Scientist: An arginine stands out on this largely helical site, among acidic side chains and exposed leucines. The target is a HEPN domain-containing protein from Actinomycetota, and the binder is a nanobody, with each chain numbered sequentially.

The target sequence is MSWAPGREAILGMIERHHLVIVVASSDLARSLLAQADEALETASEAALAERWYSAYANLWDGVRKALSALLQAQGLRPTRTGGHLAVEQAAVAQFTGSMGVLLRPVPRMRSTRNDAEYPDPDTQMQPARVLADLGMARDLVEACGKVLPHLTVFQR

The starting nanobody is QVQLVESGGGLVQAGGSLRLSCAASGFTISKANAYWYRQAPGKEREWVAAINKEGDRKRYADSVKGRFTISRDNAKNTVYLQMNSLKPEDTAVYYCNVFRRRASSSRYFYWGQGTQVTVSA

Folding the sequences together gives this model.
């Protein structure tokens, strides 16, 4: 197939140098997914030890790595300019039809992670938010694992 | 085939008690942290309780603290939620969740199908 869902959006990101085409690697993609699983396990342990900010940082790392795994299987990678947002935008553009419900919280999760990085005295990480988002992150990482074997290399 | 099966739900009067069970089959639960979540109609799924794999760390949502107790019996491959002093706002479908182990070419979500708890005034 010469196109995929979100093709025009992906081409636009490449044109703006937010994404680049690289050699696709299913091995690297599977490694990223394994690292996502490990990050979620670390988040779980941190949360049960009441280390809420550390738990959220690891939770977000897991989400980001799982989405990056999908892109790596397609031969796509974010540039420094594109950063984490390019990964998120590329995933939304391509996978909303298959896992849009699971992708919907991702922008809020990124924002929650950013707030934790630069804490305001008037905002605190809520334990219930951490554990609710851990559940959503697990669902998203599993969905990425189910999609991964069906991805094809992105073609211009 | 891996499964989690929740049981023990039902209809109970306010102030009553129920004990939910989450039995695992096809994998060993003893190496996994476990969680209870609930979802009322039209609401987002919310976290209720968590227990680590060793069983010595337990966490509860503020809305259930002091009323609910999570526990595990690794010999029976089962996690429990003892719910006391039940209130109408505890009405929901309850789900258990455990850390899923990555398999080689497939991955497993460990959510059960849920068990309905209904608390009448």

Colleague: All structures and binding changes here are computed, not measured. That arginine is the target's R138, which receives hydrogen bonds from the binder's Y35 and N97. The binder's framework residues Y37 and W47 lie against the target's L131, while its R45 and W111 meet the target's D139.

Scientist: The first round is Y35S/N97K. Both original residues bond to the target's R138, and Y35 in CDR1 also reaches its S44 and L131. Does this variant enhance binding?

Colleague: No, it greatly reduces predicted binding, and no reliable pose emerges. Losing the ring and putting a positive charge near R138 could each hurt.

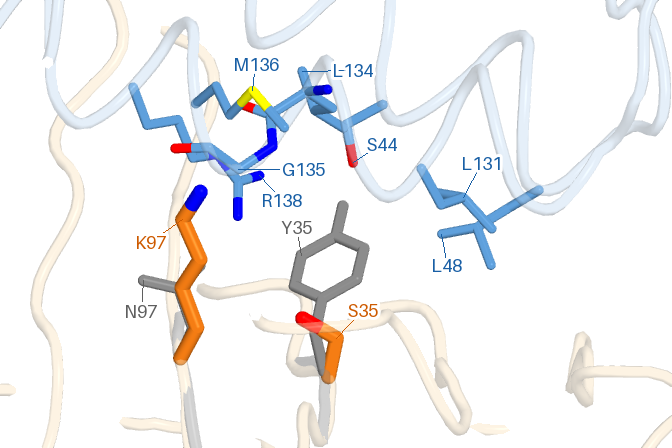
Y35S/N97K laid onto the earlier pose near the target's S44, L131 and R138, with old side chains gray, new ones orange and target residues blue. Dashes in these pictures mark polar contacts in a single prediction; the discussion ignores those that don't recur across predictions.

Scientist: Y35W/F99W enlarges that tyrosine and a CDR3 phenylalanine resting on the target's E41. Is the effect on affinity positive, negative or null?

Colleague: Strongly negative, as modelled. Both tryptophans find contacts, but position 35 no longer hydrogen-bonds to S44 or R138, and the binder's R45 loses its salt bridge to D139. The added bulk may disturb the fit, though neither mutation is isolated.

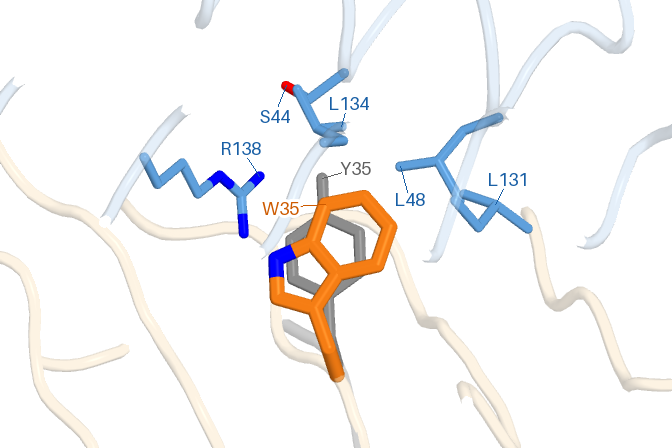
Y35W beside the target's S44, L131, L134 and R138.

Scientist: F109N replaces a CDR3 ring lying against the target's R138 and D139. I need a binder at least as good as the current lead. Does it clear that bar?

Colleague: Yes, it is predicted to surpass it, and becomes the current lead. N109 stays against R138 and hydrogen-bonds to D139. The binder's E44 also pairs with the target's R129, although N33 and Y35 lose their bonds to the target's S44. A small polar group probably suits this charged patch better than a ring.

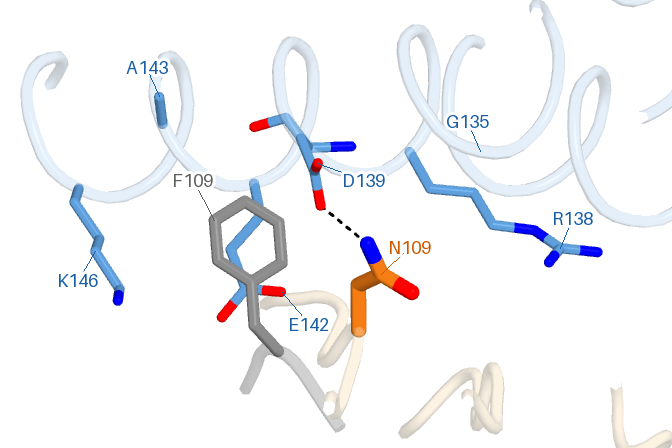
F109N near the target's R138, D139 and E142.

Scientist: The binder's F99 now rests on the target's R138. Is F99R deleterious to binding?

Colleague: Yes, severely so in the prediction, which finds no dependable pose. Phenylalanine can lie against an arginine, whereas another arginine would likely repel it.

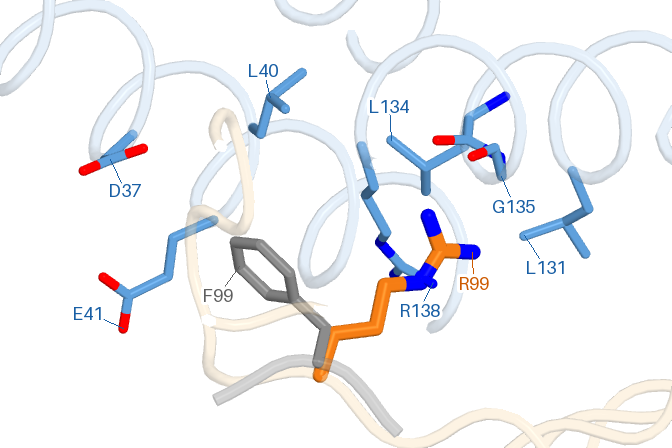
F99R laid onto the earlier pose near the target's D37, L40, E41 and R138.

Scientist: R107 in CDR3 forms a salt bridge with the target's D37. What's the binding outcome of R107H?

Colleague: No meaningful shift is predicted, so the current lead stays. The histidine makes no lasting contact, which suggests that the bridge contributes little.

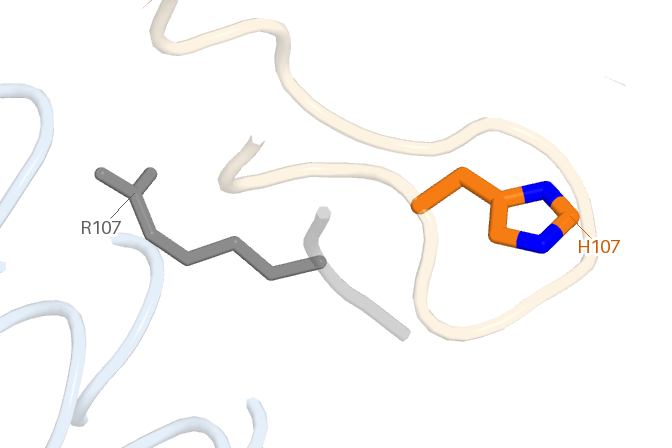
R107H, with the old binder laid onto the new pose and no target residue close enough to draw.

Scientist: R59 in CDR2 bonds to the backbone of the target's L48 and pairs with its E50, while the binder's N109 bonds to D139. Does R59I/N109S enhance binding?

Colleague: No, computed binding is essentially unaltered, and neither is kept. I59 retains only packing against L48 and E50, and S109 just grazes R138 and E142. The binder's N33 and Y35 regain their bonds to the target's S44, perhaps offsetting the losses.

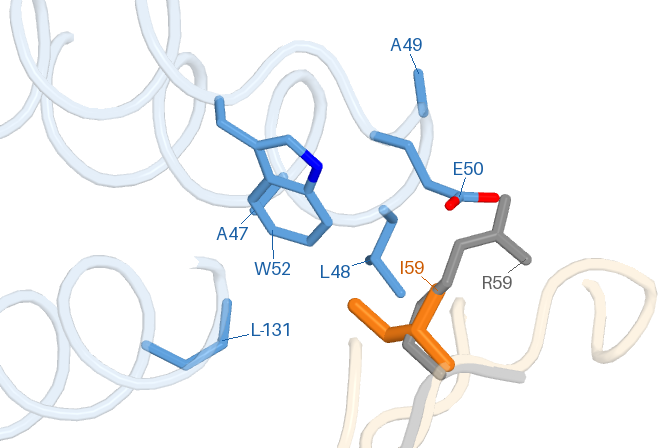
R59I beside the target's L48, E50 and W52.

Scientist: R101N/Y108W changes two CDR3 residues. R101 lies along the target's D37 and E38 and pairs with E41, while Y108 has no steady partner. Is the effect positive, negative or null?

Colleague: Null, by prediction, so the current lead stands. N101 hydrogen-bonds to E41, and W108 finds no partner either. A neutral hydrogen bond may be an adequate substitute for that salt bridge.

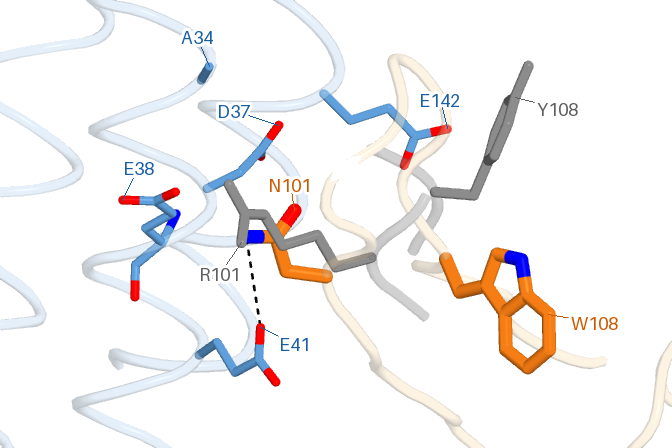
R101N/Y108W near the target's D37, E38, E41 and E142.

Scientist: F99Q/R107Y replaces the binder's ring on R138 and its arginine paired with D37. Does this variant at least match the current lead?

Colleague: No, it is expected to fall short. Q99 hydrogen-bonds to R138 and Y107 to E41, yet these bonds apparently don't make up for what is lost. Since position 107 tolerated histidine, the missing ring is the likelier cause.

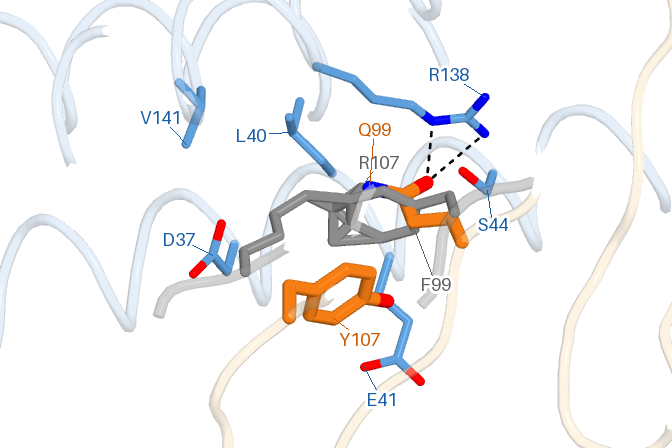
F99Q/R107Y near the target's D37, L40, E41 and R138.

Scientist: D56T/Y108S alters a residue in CDR2 and another in CDR3, neither in steady contact with the target. Is it deleterious?

Colleague: No, it is predicted to be advantageous, and both mutations enter the current lead. S108 bonds to the target's E142 through side chain and backbone. The binder's R102 gains a salt bridge to E142 and contact with the target's L33, and Y35 recovers its bond to S44. A smaller residue may let the loop settle closer. T56 remains out of contact, but removing a negative charge near an acidic target could also help.

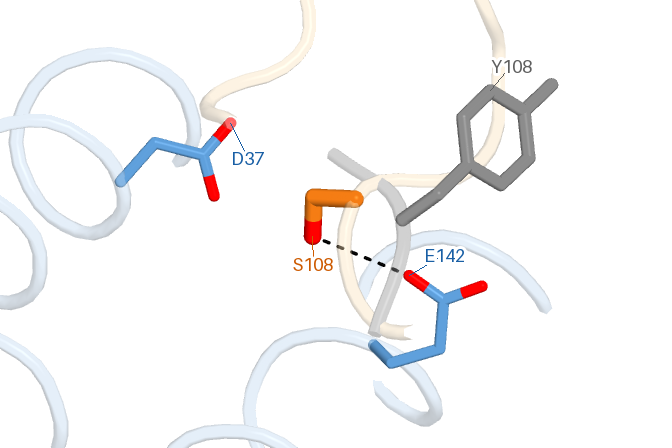
Y108S near the target's D37 and E142.

Scientist: The binder's F99 now nestles among the target's D37, L40 and R138, and its R59 still holds L48 and E50. What's the outcome of R59Y/F99S?

Colleague: A large predicted reduction. Y59 keeps the bond to L48's backbone, hydrogen-bonds to E50 and reaches the target's W52. S99 touches only R138, and the binder's Y35 slips off L131. I suspect that serine leaves the ring's space unfilled, though Y59 may share the blame.

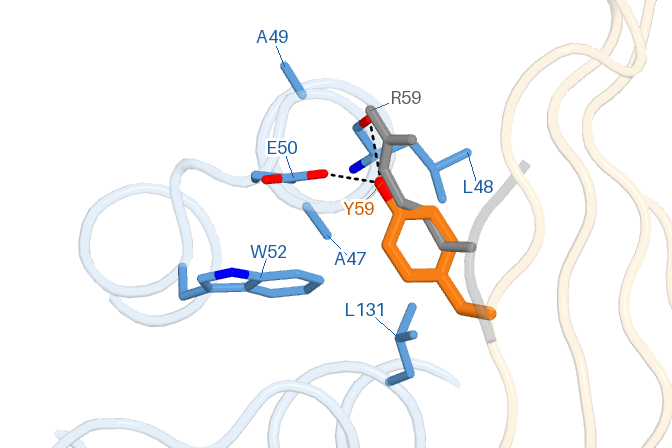
R59Y beside the target's L48, E50 and W52.

Scientist: R57I/F99Y changes that same ring, along with a CDR2 arginine resting on the target's A49. Does it enhance binding?

Colleague: No, modelled binding is about the same, and the current lead is retained. I57 shifts to L48, while Y99 sits against E41 and R138 and bonds to the backbone of the target's D37. Keeping a similar ring plausibly preserves the fit.

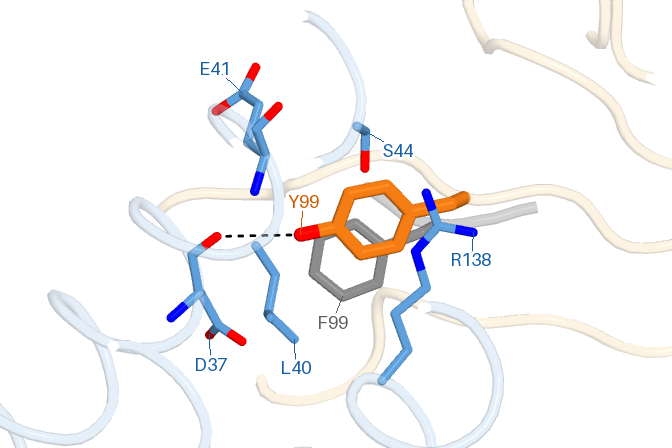
F99Y among the target's D37, L40, E41 and R138.

Scientist: With the binder's R57 against A49 and its N97 hydrogen-bonded to R138, is the effect of R57F/N97E positive, negative or null?

Colleague: Negative, according to the prediction. F57 covers L48 and A49. E97 forms a salt bridge with R138, but it also sits near the target's like-charged D139, and the binder's Y35 loses its bond to R138. Those costs may outweigh the bridge, though F57's share is unknown.

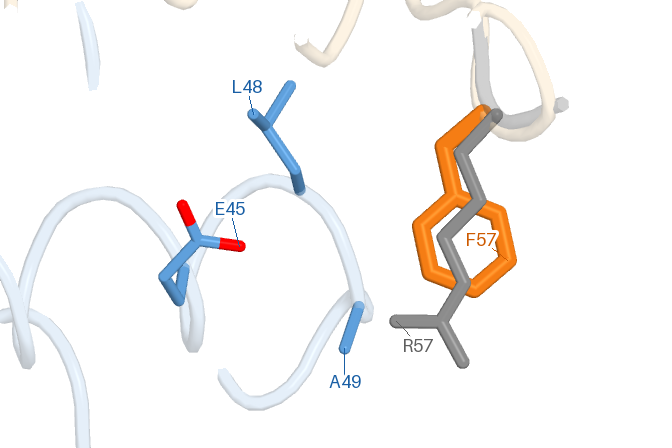
R57F beside the target's E45, L48 and A49.

Scientist: The binder's Y35 spans the target's S44, L131 and R138, and its R102 touches L33 and bridges D37 and E142. Does Y35K/R102K reach the standard of the current lead?

Colleague: No, it falls far short in predicted binding, with no trustworthy pose. K35 would trade the ring for a positive charge beside R138, and K102 may span the acids less well than arginine. Either could be responsible.

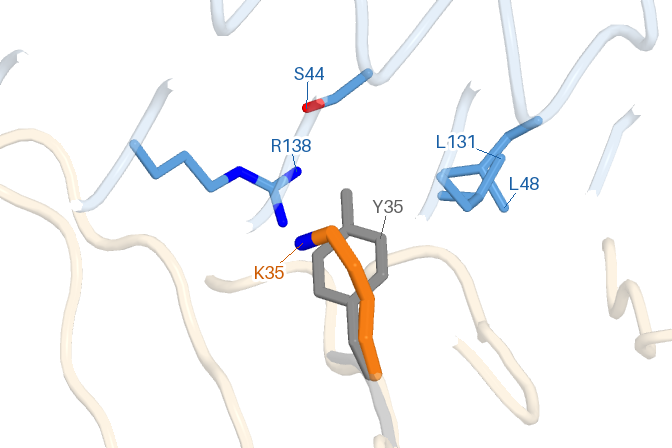
Y35K laid onto the earlier pose near the target's S44, L131 and R138.

Scientist: F99Q/R101Q replaces the binder's ring among D37, L40 and R138 and its arginine paired with E41. Is that deleterious?

Colleague: Yes, it is predicted to be. Q99 again bonds to R138 but leaves D37 and L40, and Q101 merely rests on E41. The binder's R102 also loses the target's L33 and its bridge to E142. Position 101 accepted asparagine earlier, so suspicion again falls on the lost ring.

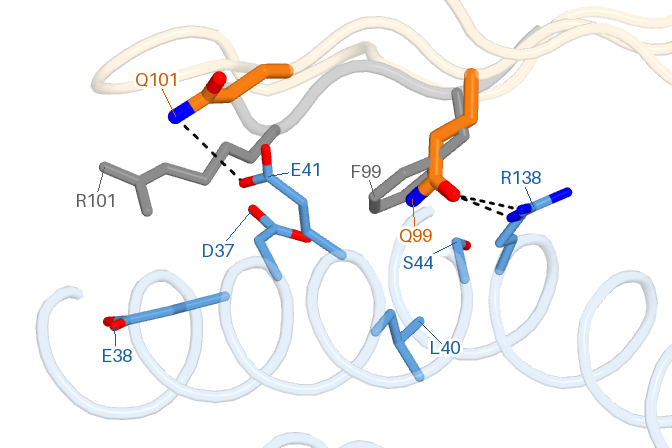
F99Q/R101Q near the target's D37, L40, E41 and R138.

Scientist: A32 in CDR1 has no steady target contact, and the binder's R107 now pairs with the target's E142. What's the outcome of A32L/R107Q?

Colleague: A predicted improvement, and both join the current lead. L32 stays out of contact, and Q107 lies against E142 without the salt bridge. The binder's N33 gains a bond to the target's S44, and its K53 pairs with the target's E45. Leucine might steady CDR1, but the direct contacts don't explain the gain.

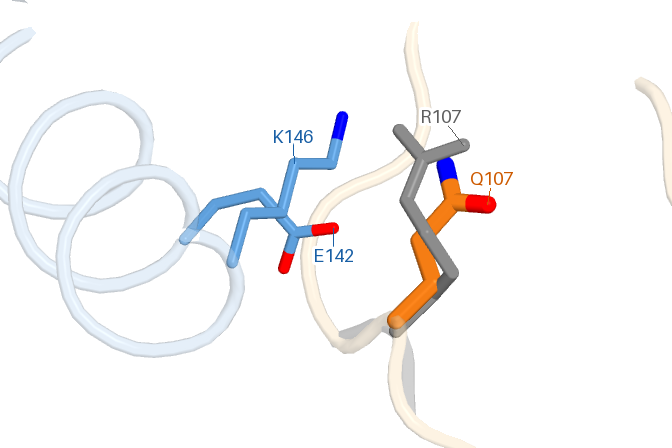
R107Q near the target's E142 and K146.

Scientist: K53 in CDR2 makes that salt bridge to the target's E45. Does K53N enhance binding?

Colleague: No, expected binding is effectively unchanged, so it isn't kept. N53 loses touch with the target, while the binder's F99 and R101 add contacts with E41. The bridge seems dispensable, or else compensated.

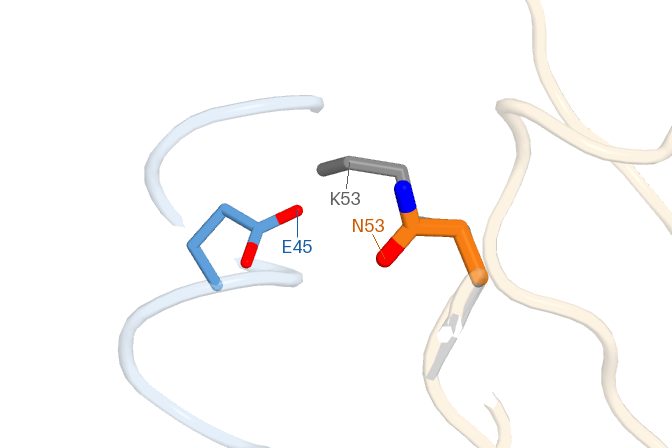
K53N near the target's E45.

Scientist: Which design is best overall?

Colleague: The one carrying A32L/D56T/R107Q/Y108S/F109N, predicted to bind far better than the start, with a confidently modelled interface.

Its sequence is QVQLVESGGGLVQAGGSLRLSCAASGFTISKLNAYWYRQAPGKEREWVAAINKEGTRKRYADSVKGRFTISRDNAKNTVYLQMNSLKPEDTAVYYCNVFRRRASSSQSNYWGQGTQVTVSA

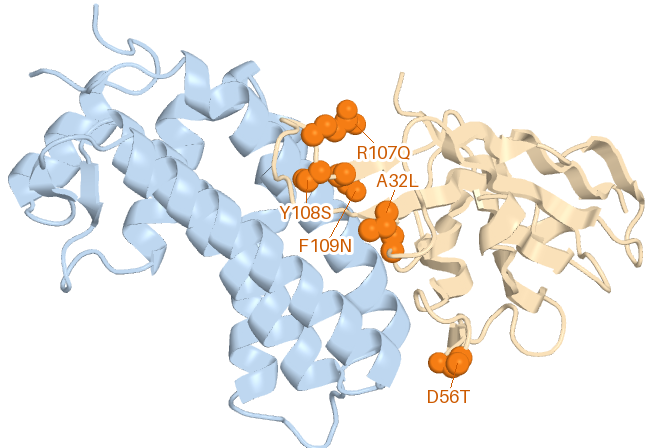
The final complex, with the target pale blue, the binder pale orange and side chains that differ from the start shown as orange spheres.

Scientist: What does this target want from a binder?

Colleague: The predictions favor uncharged partners around its R138: tyrosine at binder position 35, asparagine at 97, and phenylalanine or perhaps tyrosine at 99. Small polar residues at 108 and 109 suit the target's D139 and E142. The favored design also has R102 bridging the target's D37 and E142, and framework aromatics covering L131 and meeting D139, though their separate contributions are untested. Salt bridges from binder positions 53, 59, 101 and 107 look replaceable.

The predictions argue against arginine at 99 and, from paired mutations only, against losing that ring, replacing Y35, or putting either charge at 97.